The target is a DUF4926 domain-containing protein from Actinomycetota, and the sequence used here may be a single domain of it.

Target sequence: MSVRSSPVGSRGRVTSSGAIRPGRLGEVMVSIRGGVESFYARDVDGGTIEPYTEIVVVDYEPPRTVLVTPLPEESL

Starting minibinder, 91 residues: HEIEKLKSMVKVAIENQDSKFEKAKKEIEKKLGKDLSEEQIEEIAKKFLLKDYTDEAEDLGLNSPRVKEIARKLAKSESKKDMEKILKEFN

The two are predicted to dock like this:
């Protein structure tokens, strides 16, 4: 199998103008196979994700929409 | 009827949570690489579980705010005792 089309499990980042809000799709750029593709996005928890936040794709909801979560910060 | 379906979903989750969580962690490590801490991997895995529980509830026709809250509680649970407390909320 040589085709890998799913963005699930990939890293990405919310675009400068694509903030994610409850009830409103945002936009992310997702790294796939060494390239970058854009998707509409919403938060898996239904919350807010600010621009430039690094995210992980949790699910793909065709067409062109992904469910994402912020990459947890490693702090302390 | 909806309460009974939700109880059944929670009972199945109690039986399978450890296995699902470990599987999700392994997949995240494989896909996202070595630069994530164990804590980051665990938090991401909980979000995958949240999606799974939400999908299972929707397949049963359950999509109320209460159902979503229970899905969040299940996904955040770190022990079977925490999950059993969720089940007691139906009594």
């Amino acid at each position: 199998m040589s085709v890998r089309s799913s963005p699930v499990g990939s890293r990405g980042r919310v675009t400068s103008s694509g903030a994610i809000r409850p009830g409103r799709l945002g936009e992310v750029m997702v790294s796939i196979r060494g390239g970058v593709e854009s998707f509409y996005a919403r938060d898996v928890d239904g919350g807010t994700i600010e621009p430039y936040t690094e995210i992980v794709v949790v699910d793909y909801e065709p067409p062109r929409t992904v469910l994402v979560t912020p990459l947890p910060e490693e702090s302390l | 009827h909806e309460i009974e379906k939700l109880k059944s979903m929670v009972k199945v989750a109690i039986e399978n949570q450890d296995s699902k969580f470990e599987k999700a962690k392994k997949e995240i490590e494989k896909k996202l690489g070595k630069d994530l801490s164990e804590e980051q991997i665990e938090e991401i895995a909980k979000k995958f579980l949240l999606k799974d529980y939400t999908d299972e509830a929707e397949d049963l026709g359950l999509n109320s705010p209460r159902v979503k809250e229970i899905a969040r509680k299940l996904a955040k649970s770190e022990s079977k005792k925490d999950m059993e407390k969720i089940l007691k909320e139906f009594n």

The site spans target strands carrying Gly9 to Arg11, Val56 to Asp59, Leu67 and Thr69, along with loops at Ser6 to Val8, Val44 to Asp45 and Leu71 to Ser75. The binder meets it mainly through helix 2, the end of helix 1 and the loop between them.

Each design makes one swap in the parent, the best binder so far. All structures are computed, and the effects on binding are estimates that no experiment has checked.

## Design 1: Lys31→Met

Binder Lys31, on helix 1, rests against target Gly9. With methionine in its place, the modelled interface is about as good as before. Met31 also lies against Gly9, suggesting that either long side chain can supply this contact. The starting binder remains the parent.

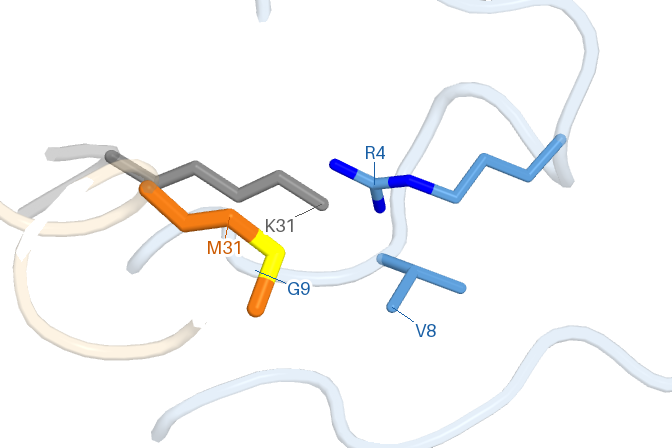
Lys31→Met, with the old side chain in gray, the new one in orange, and target Arg4, Val8 and Gly9 in blue. The close-ups each come from a single predicted structure, whose polar contacts are dashed; a bond that most other predictions lack is treated as absent in the text.

## Design 2: Thr54→Leu

Thr54, on binder helix 2, has no consistent contact with the target. Swapping it for leucine is expected to enhance affinity, and this design becomes the parent. Leu54 only grazes target Val44. It may extend the nonpolar face of the helix, or help because leucine favors a helical backbone more than threonine does.

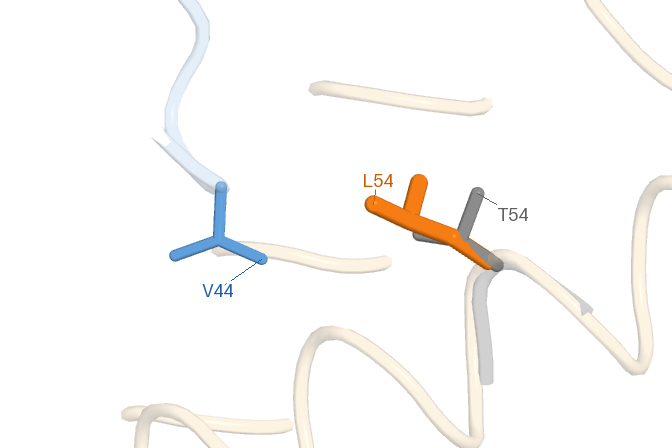
Thr54→Leu beside target Val44.

## Design 3: Leu50→Ile

On helix 2, binder Leu50 sits against target Val44 and Asp45. The modelled interface deteriorates with isoleucine, so leucine stays.

Ile50 keeps the Val44 contact but loses Asp45. Nearby, binder Arg72 trades its salt bridge to Asp45 for simple packing and a hydrogen bond to the Val44 backbone. Binder Lys47 gains packing against Asp45, while binder Lys51 leaves target Leu67. Branching closer to the backbone probably unsettles the fit around this target loop.

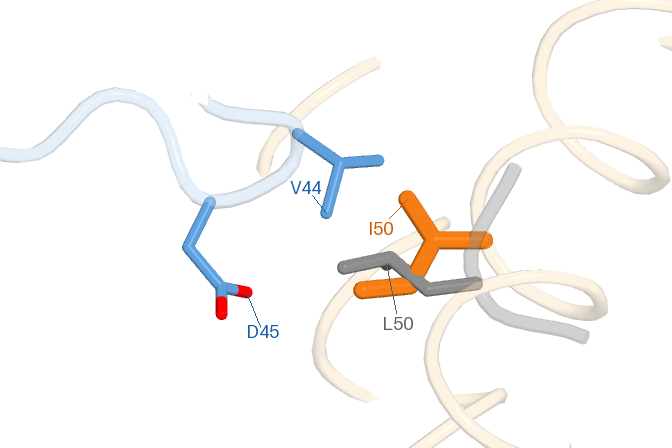
Leu50→Ile with target Val44 and Asp45.

## Design 4: Phe48→Asp

The ring of binder Phe48, on helix 2, covers target Val8 and Val58. Aspartate here is expected to reduce affinity sharply, and the swap is dropped. The binder can no longer be placed reliably on the target. A likely reason is that a short, charged side chain cannot cover two valines and is costly to bury against them.

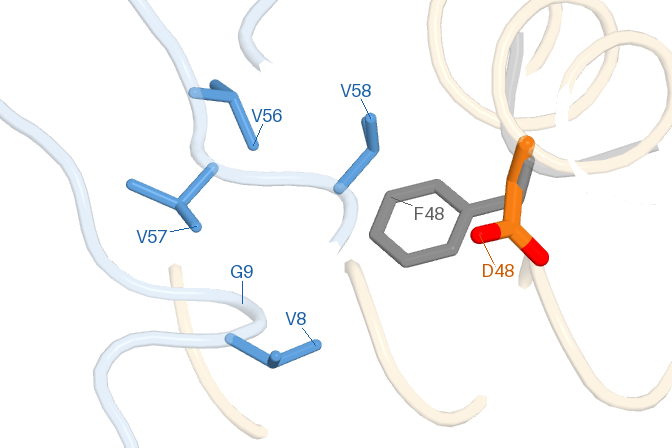
Phe48→Asp with target Val8, Gly9 and Val56 to Val58.

## Design 5: Glu27→Val

Binder Glu27 lies on helix 1 and has no regular partner on the target. The modelled interface improves with valine, which joins Leu54 in the new parent.

Val27 makes no lasting contact either, but its neighbors change. Binder Lys31 gains hydrogen bonds to target Ser10 and the backbone of target Ser6, while binder Leu32 and Asp35 lose their packing and salt bridge, respectively, with target Arg11. Removing a negative charge one turn from Lys31 may free the lysine to reach the target.

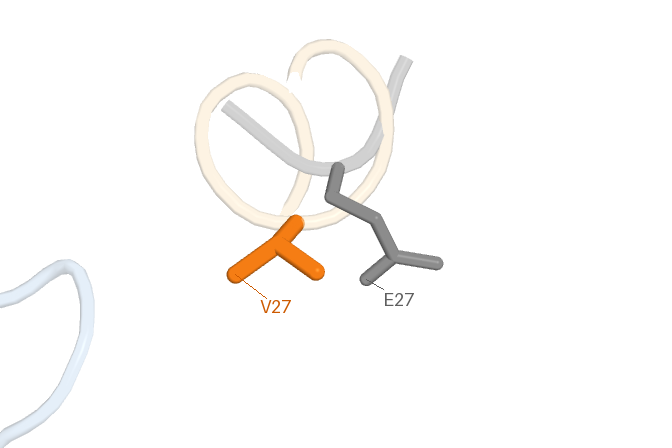
Glu27→Val, with no target residue near enough to draw.

## Design 6: Glu39→Lys

Early in helix 2, binder Glu39 just brushes target Ser75. Reversing its charge with lysine leaves predicted affinity essentially unchanged, and the parent stands. Lys39 finds no stable contact, so the light touch on Ser75 seems to contribute little.

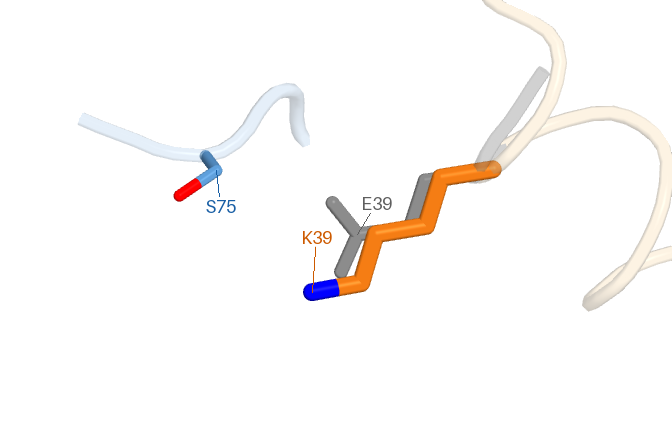
Glu39→Lys near target Ser75.

## Design 7: Lys47→Val

Binder Lys47, on helix 2, lies along target Val44 and Thr69 and forms a salt bridge with target Asp45. When valine replaces it, the modelled interface deteriorates severely, so lysine is kept. No dependable binding arrangement emerges. Valine has neither the charge to pair with Asp45 nor, presumably, the reach to preserve the packing.

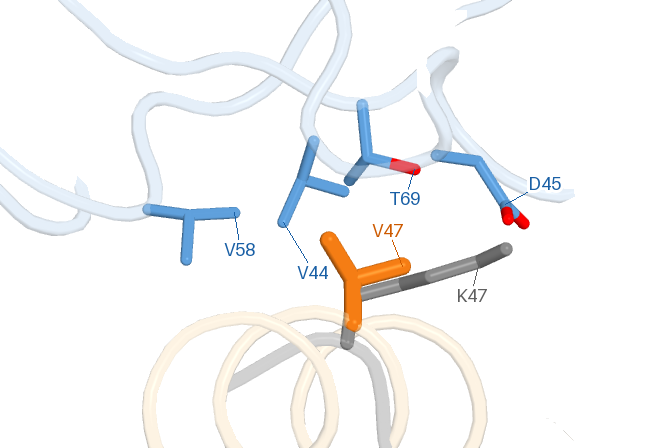
Lys47→Val laid onto the parent's pose, with target Val44, Asp45, Val58 and Thr69.

## Design 8: Lys31→Glu

In the current parent, binder Lys31 touches target Gly9 and hydrogen-bonds to target Ser10 and the backbone of Ser6 and Val8. Glutamate is expected to reduce affinity greatly and is not carried forward.

Glu31 loses these hydrogen bonds and only skims Gly9. Binder Leu32 and Asp35 regain target Arg11, without making up the loss. The likely problem is that backbone carbonyls need a hydrogen-bond donor, which lysine provides and a carboxylate does not.

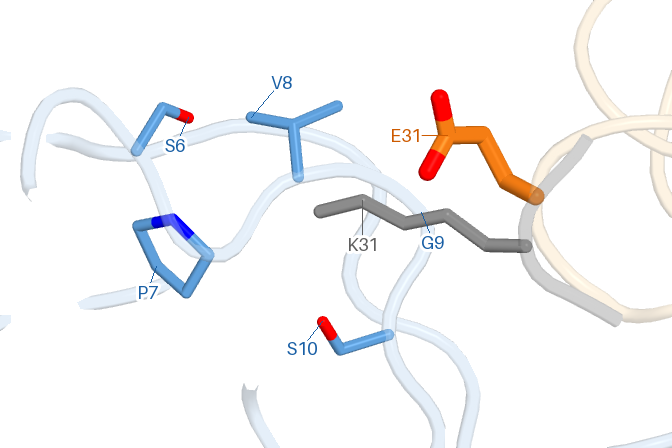
Lys31→Glu alongside target Ser6 to Ser10.

## Design 9: Asp59→Glu

The binder's own Asp59, on helix 2, does not steadily touch the target. Lengthening it to glutamate makes no appreciable difference to the modelled interface, and the parent is retained. Glu59 is likewise unengaged, as might be expected of a swap that preserves charge outside the contact surface.

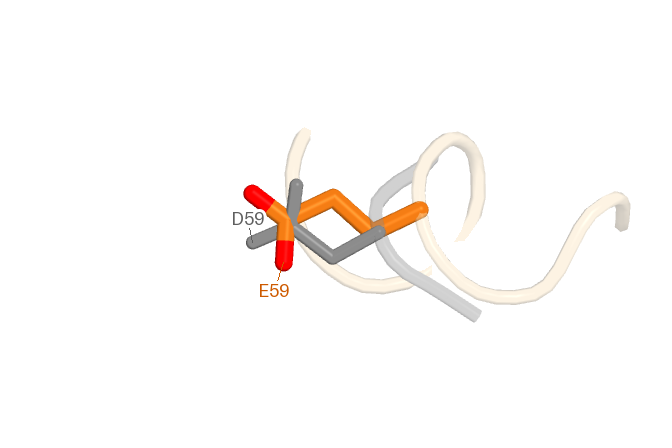
Binder Asp59→Glu, with no target residue within drawing range.

## Design 10: Ser19→Glu

Ser19 sits on binder helix 1 without a lasting target contact. Predicted affinity holds level with glutamate, and the swap is not adopted. Glu19 also lacks a partner on the target, which probably explains why the added charge matters so little.

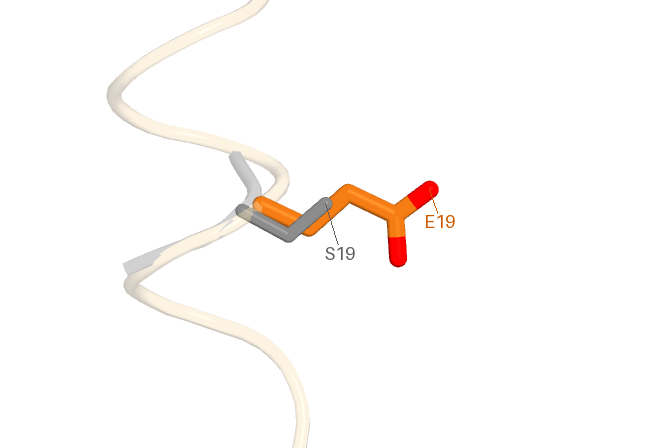
Ser19→Glu, with no target residue close enough to show.

## Design 11: Glu39→Gly

Glycine removes the side chain of binder Glu39, which lightly touches target Ser75. The modelled interface is much the same, so the parent keeps glutamate. Gly39 has no consistent target contact. Together with the lysine swap, this suggests that the parent depends little on the side chain here.

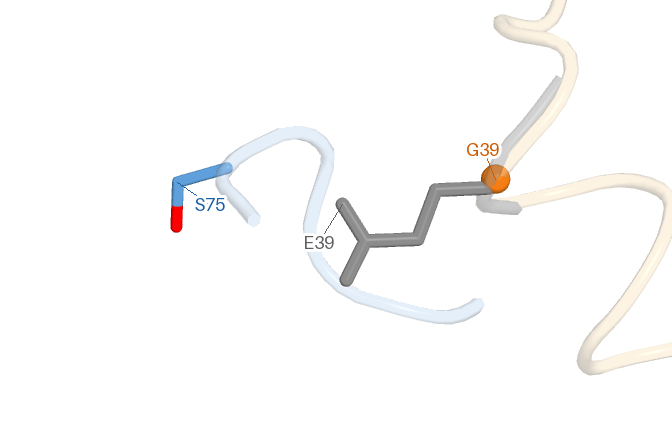
Glu39→Gly near target Ser75.

## Design 12: Lys47→Phe

Phenylalanine puts a large ring where binder Lys47 packs against target Val44 and Thr69 and pairs with target Asp45. The swap is expected to reduce affinity steeply and is discarded. As with valine, the binder has no reliable placement. Since both small and large nonpolar residues fare badly, the position probably needs lysine's charge, its slender and flexible shape, or both.

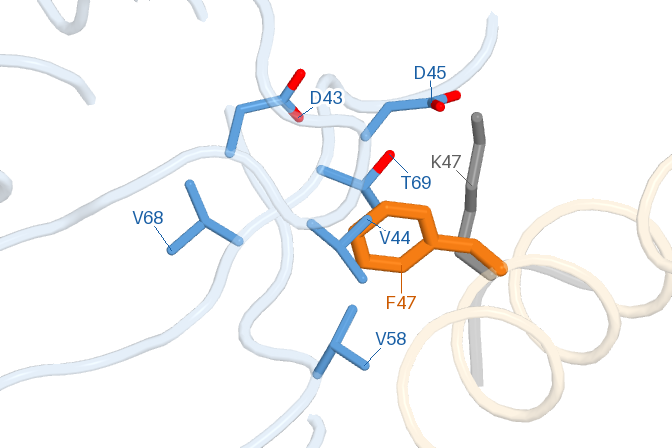
Lys47→Phe laid onto the parent's pose, with target Asp43 to Asp45, Val58, Val68 and Thr69.

## Design 13: Gln17→Arg

Binder Gln17, on helix 1, makes no sustained contact with the target. With arginine the modelled interface improves, giving a new parent that carries Arg17, Val27 and Leu54. Arg17 does not engage the target either, and the contacts do not explain the gain.

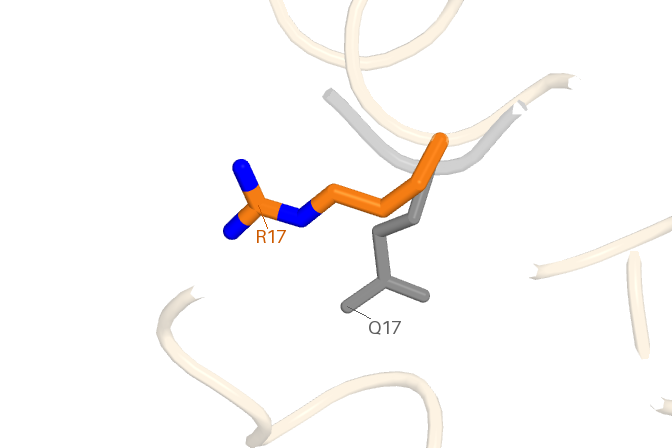
Gln17→Arg, with no target residue near enough to appear.

## Design 14: Lys31→Met

Methionine again replaces binder Lys31, which in this parent touches target Gly9 and hydrogen-bonds to target Ser6, Val8 and Ser10. The modelled interface deteriorates sharply, and lysine stays.

Met31 retains only the Gly9 packing, and binder Lys51 loses a contact with target Val44. The same swap is neutral in the starting binder, where Lys31 has no hydrogen bonds to the target to lose. Its cost therefore appears to depend on what the rest of the binder lets the lysine do.

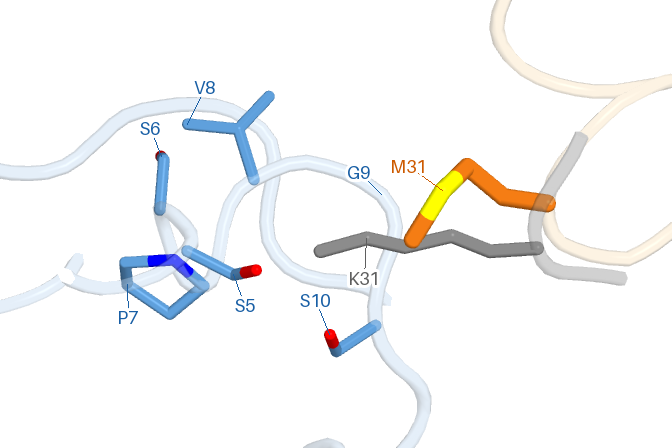
Lys31→Met alongside target Ser5 to Ser10.

## Design 15: Gln40→Lys

Binder Gln40, on helix 2, packs against target Pro72 and Glu74 and hydrogen-bonds to the Pro72 backbone. Lysine is expected to reduce affinity by a wide margin, so the parent is unchanged.

Lys40 keeps the packing but loses the hydrogen bond, and it forms no salt bridge with Glu74. Binder Glu39 also loses a hydrogen bond it makes to target Ser75 in this parent, while binder Asp35 regains its salt bridge to target Arg11. Glutamine's amide probably holds this target loop in a way that lysine cannot.

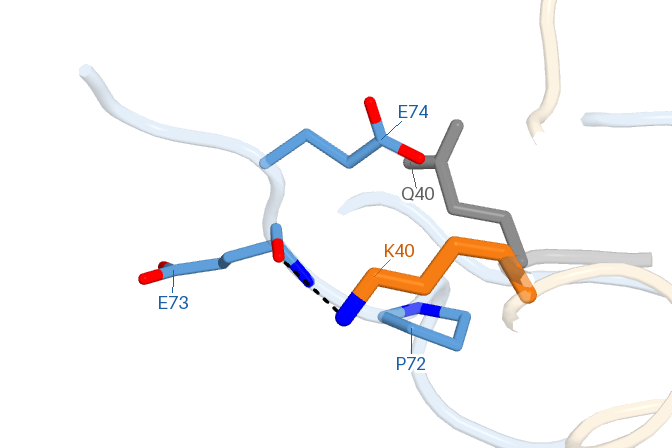
Gln40→Lys with target Pro72, Glu73 and Glu74.

## Design 16: Leu36→Ala

Binder Leu36, in the loop between helices 1 and 2, nestles against target Leu71. Once it is trimmed to alanine, the modelled interface deteriorates drastically, and the swap is set aside. The binder's position on the target becomes uncertain. Alanine is probably too short to reach Leu71, and it may also loosen the turn between the helices.

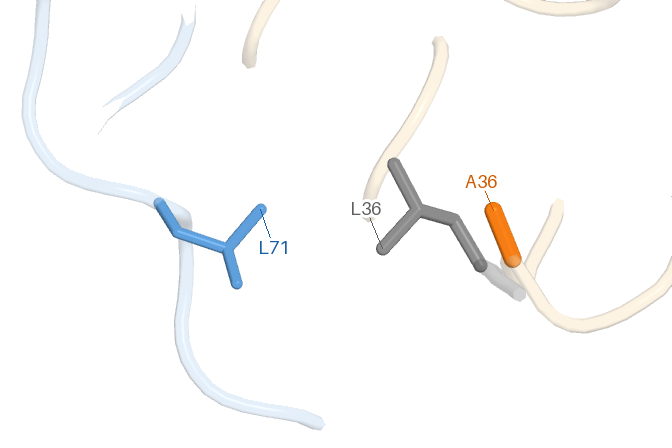
Leu36→Ala laid onto the parent's pose, beside target Leu71.

## Design 17: Ser19→Glu

Binder Ser19, still without a regular target contact, becomes glutamate in a parent that now has Arg17 close by in sequence. Predicted affinity is about the same, and serine is retained. Glu19 again stays out of the interface, so this position seems tolerant of the charge in both backgrounds.

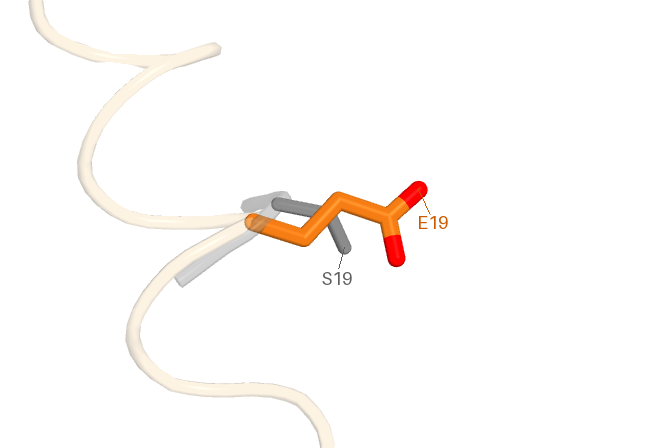
Ser19→Glu, with no target residue close enough to draw.

## The resulting binder

The best binder overall is design 13, which carries Gln17→Arg/Glu27→Val/Thr54→Leu. Its modelled interface is greatly improved over the start and is predicted with confidence.

Final sequence: HEIEKLKSMVKVAIENRDSKFEKAKKVIEKKLGKDLSEEQIEEIAKKFLLKDYLDEAEDLGLNSPRVKEIARKLAKSESKKDMEKILKEFN

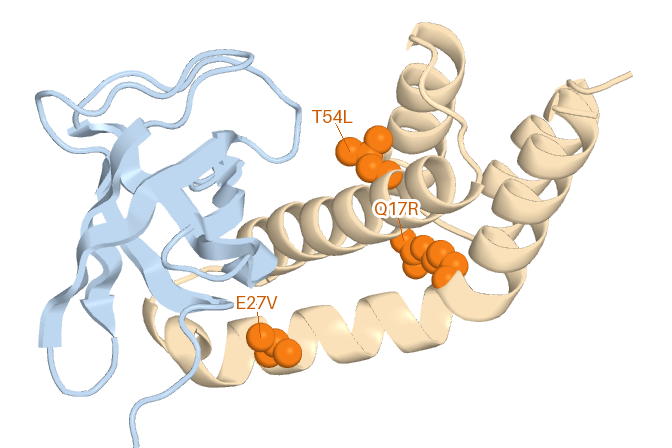
The final complex, with the target in pale blue, the binder in pale orange and the side chains from Gln17→Arg/Glu27→Val/Thr54→Leu as orange spheres.

## What the target wants

The predictions favor sizeable nonpolar side chains on the target's hydrophobic patches: binder Phe48 over target Val8 and Val58, binder Leu36 against target Leu71, and leucine rather than isoleucine at binder position 50, beside target Val44. Binder Leu32 and Ile44 also cover target Val56, although no swap tests them.

Around this packing, they favor specific polar partners. Binder Lys47 pairs with target Asp45, binder Gln40 bonds to the target Pro72 backbone, and binder Lys31 donates hydrogen bonds to target Ser6, Val8 and Ser10. Salt bridges from binder Lys51 to target Asp59 and from binder Arg72 to target Asp45 are also present, but neither binder residue is varied.

The predicted gains come from binder Arg17, Val27 and Leu54, which touch the target little or not at all, while binder positions 19, 39 and 59 are indifferent to the swaps tried. The predictions thus favor refining the surroundings of the interface while avoiding aspartate at binder position 48, a small residue at 36, nonpolar residues at 47, and swaps that remove established hydrogen bonds at 31 or 40.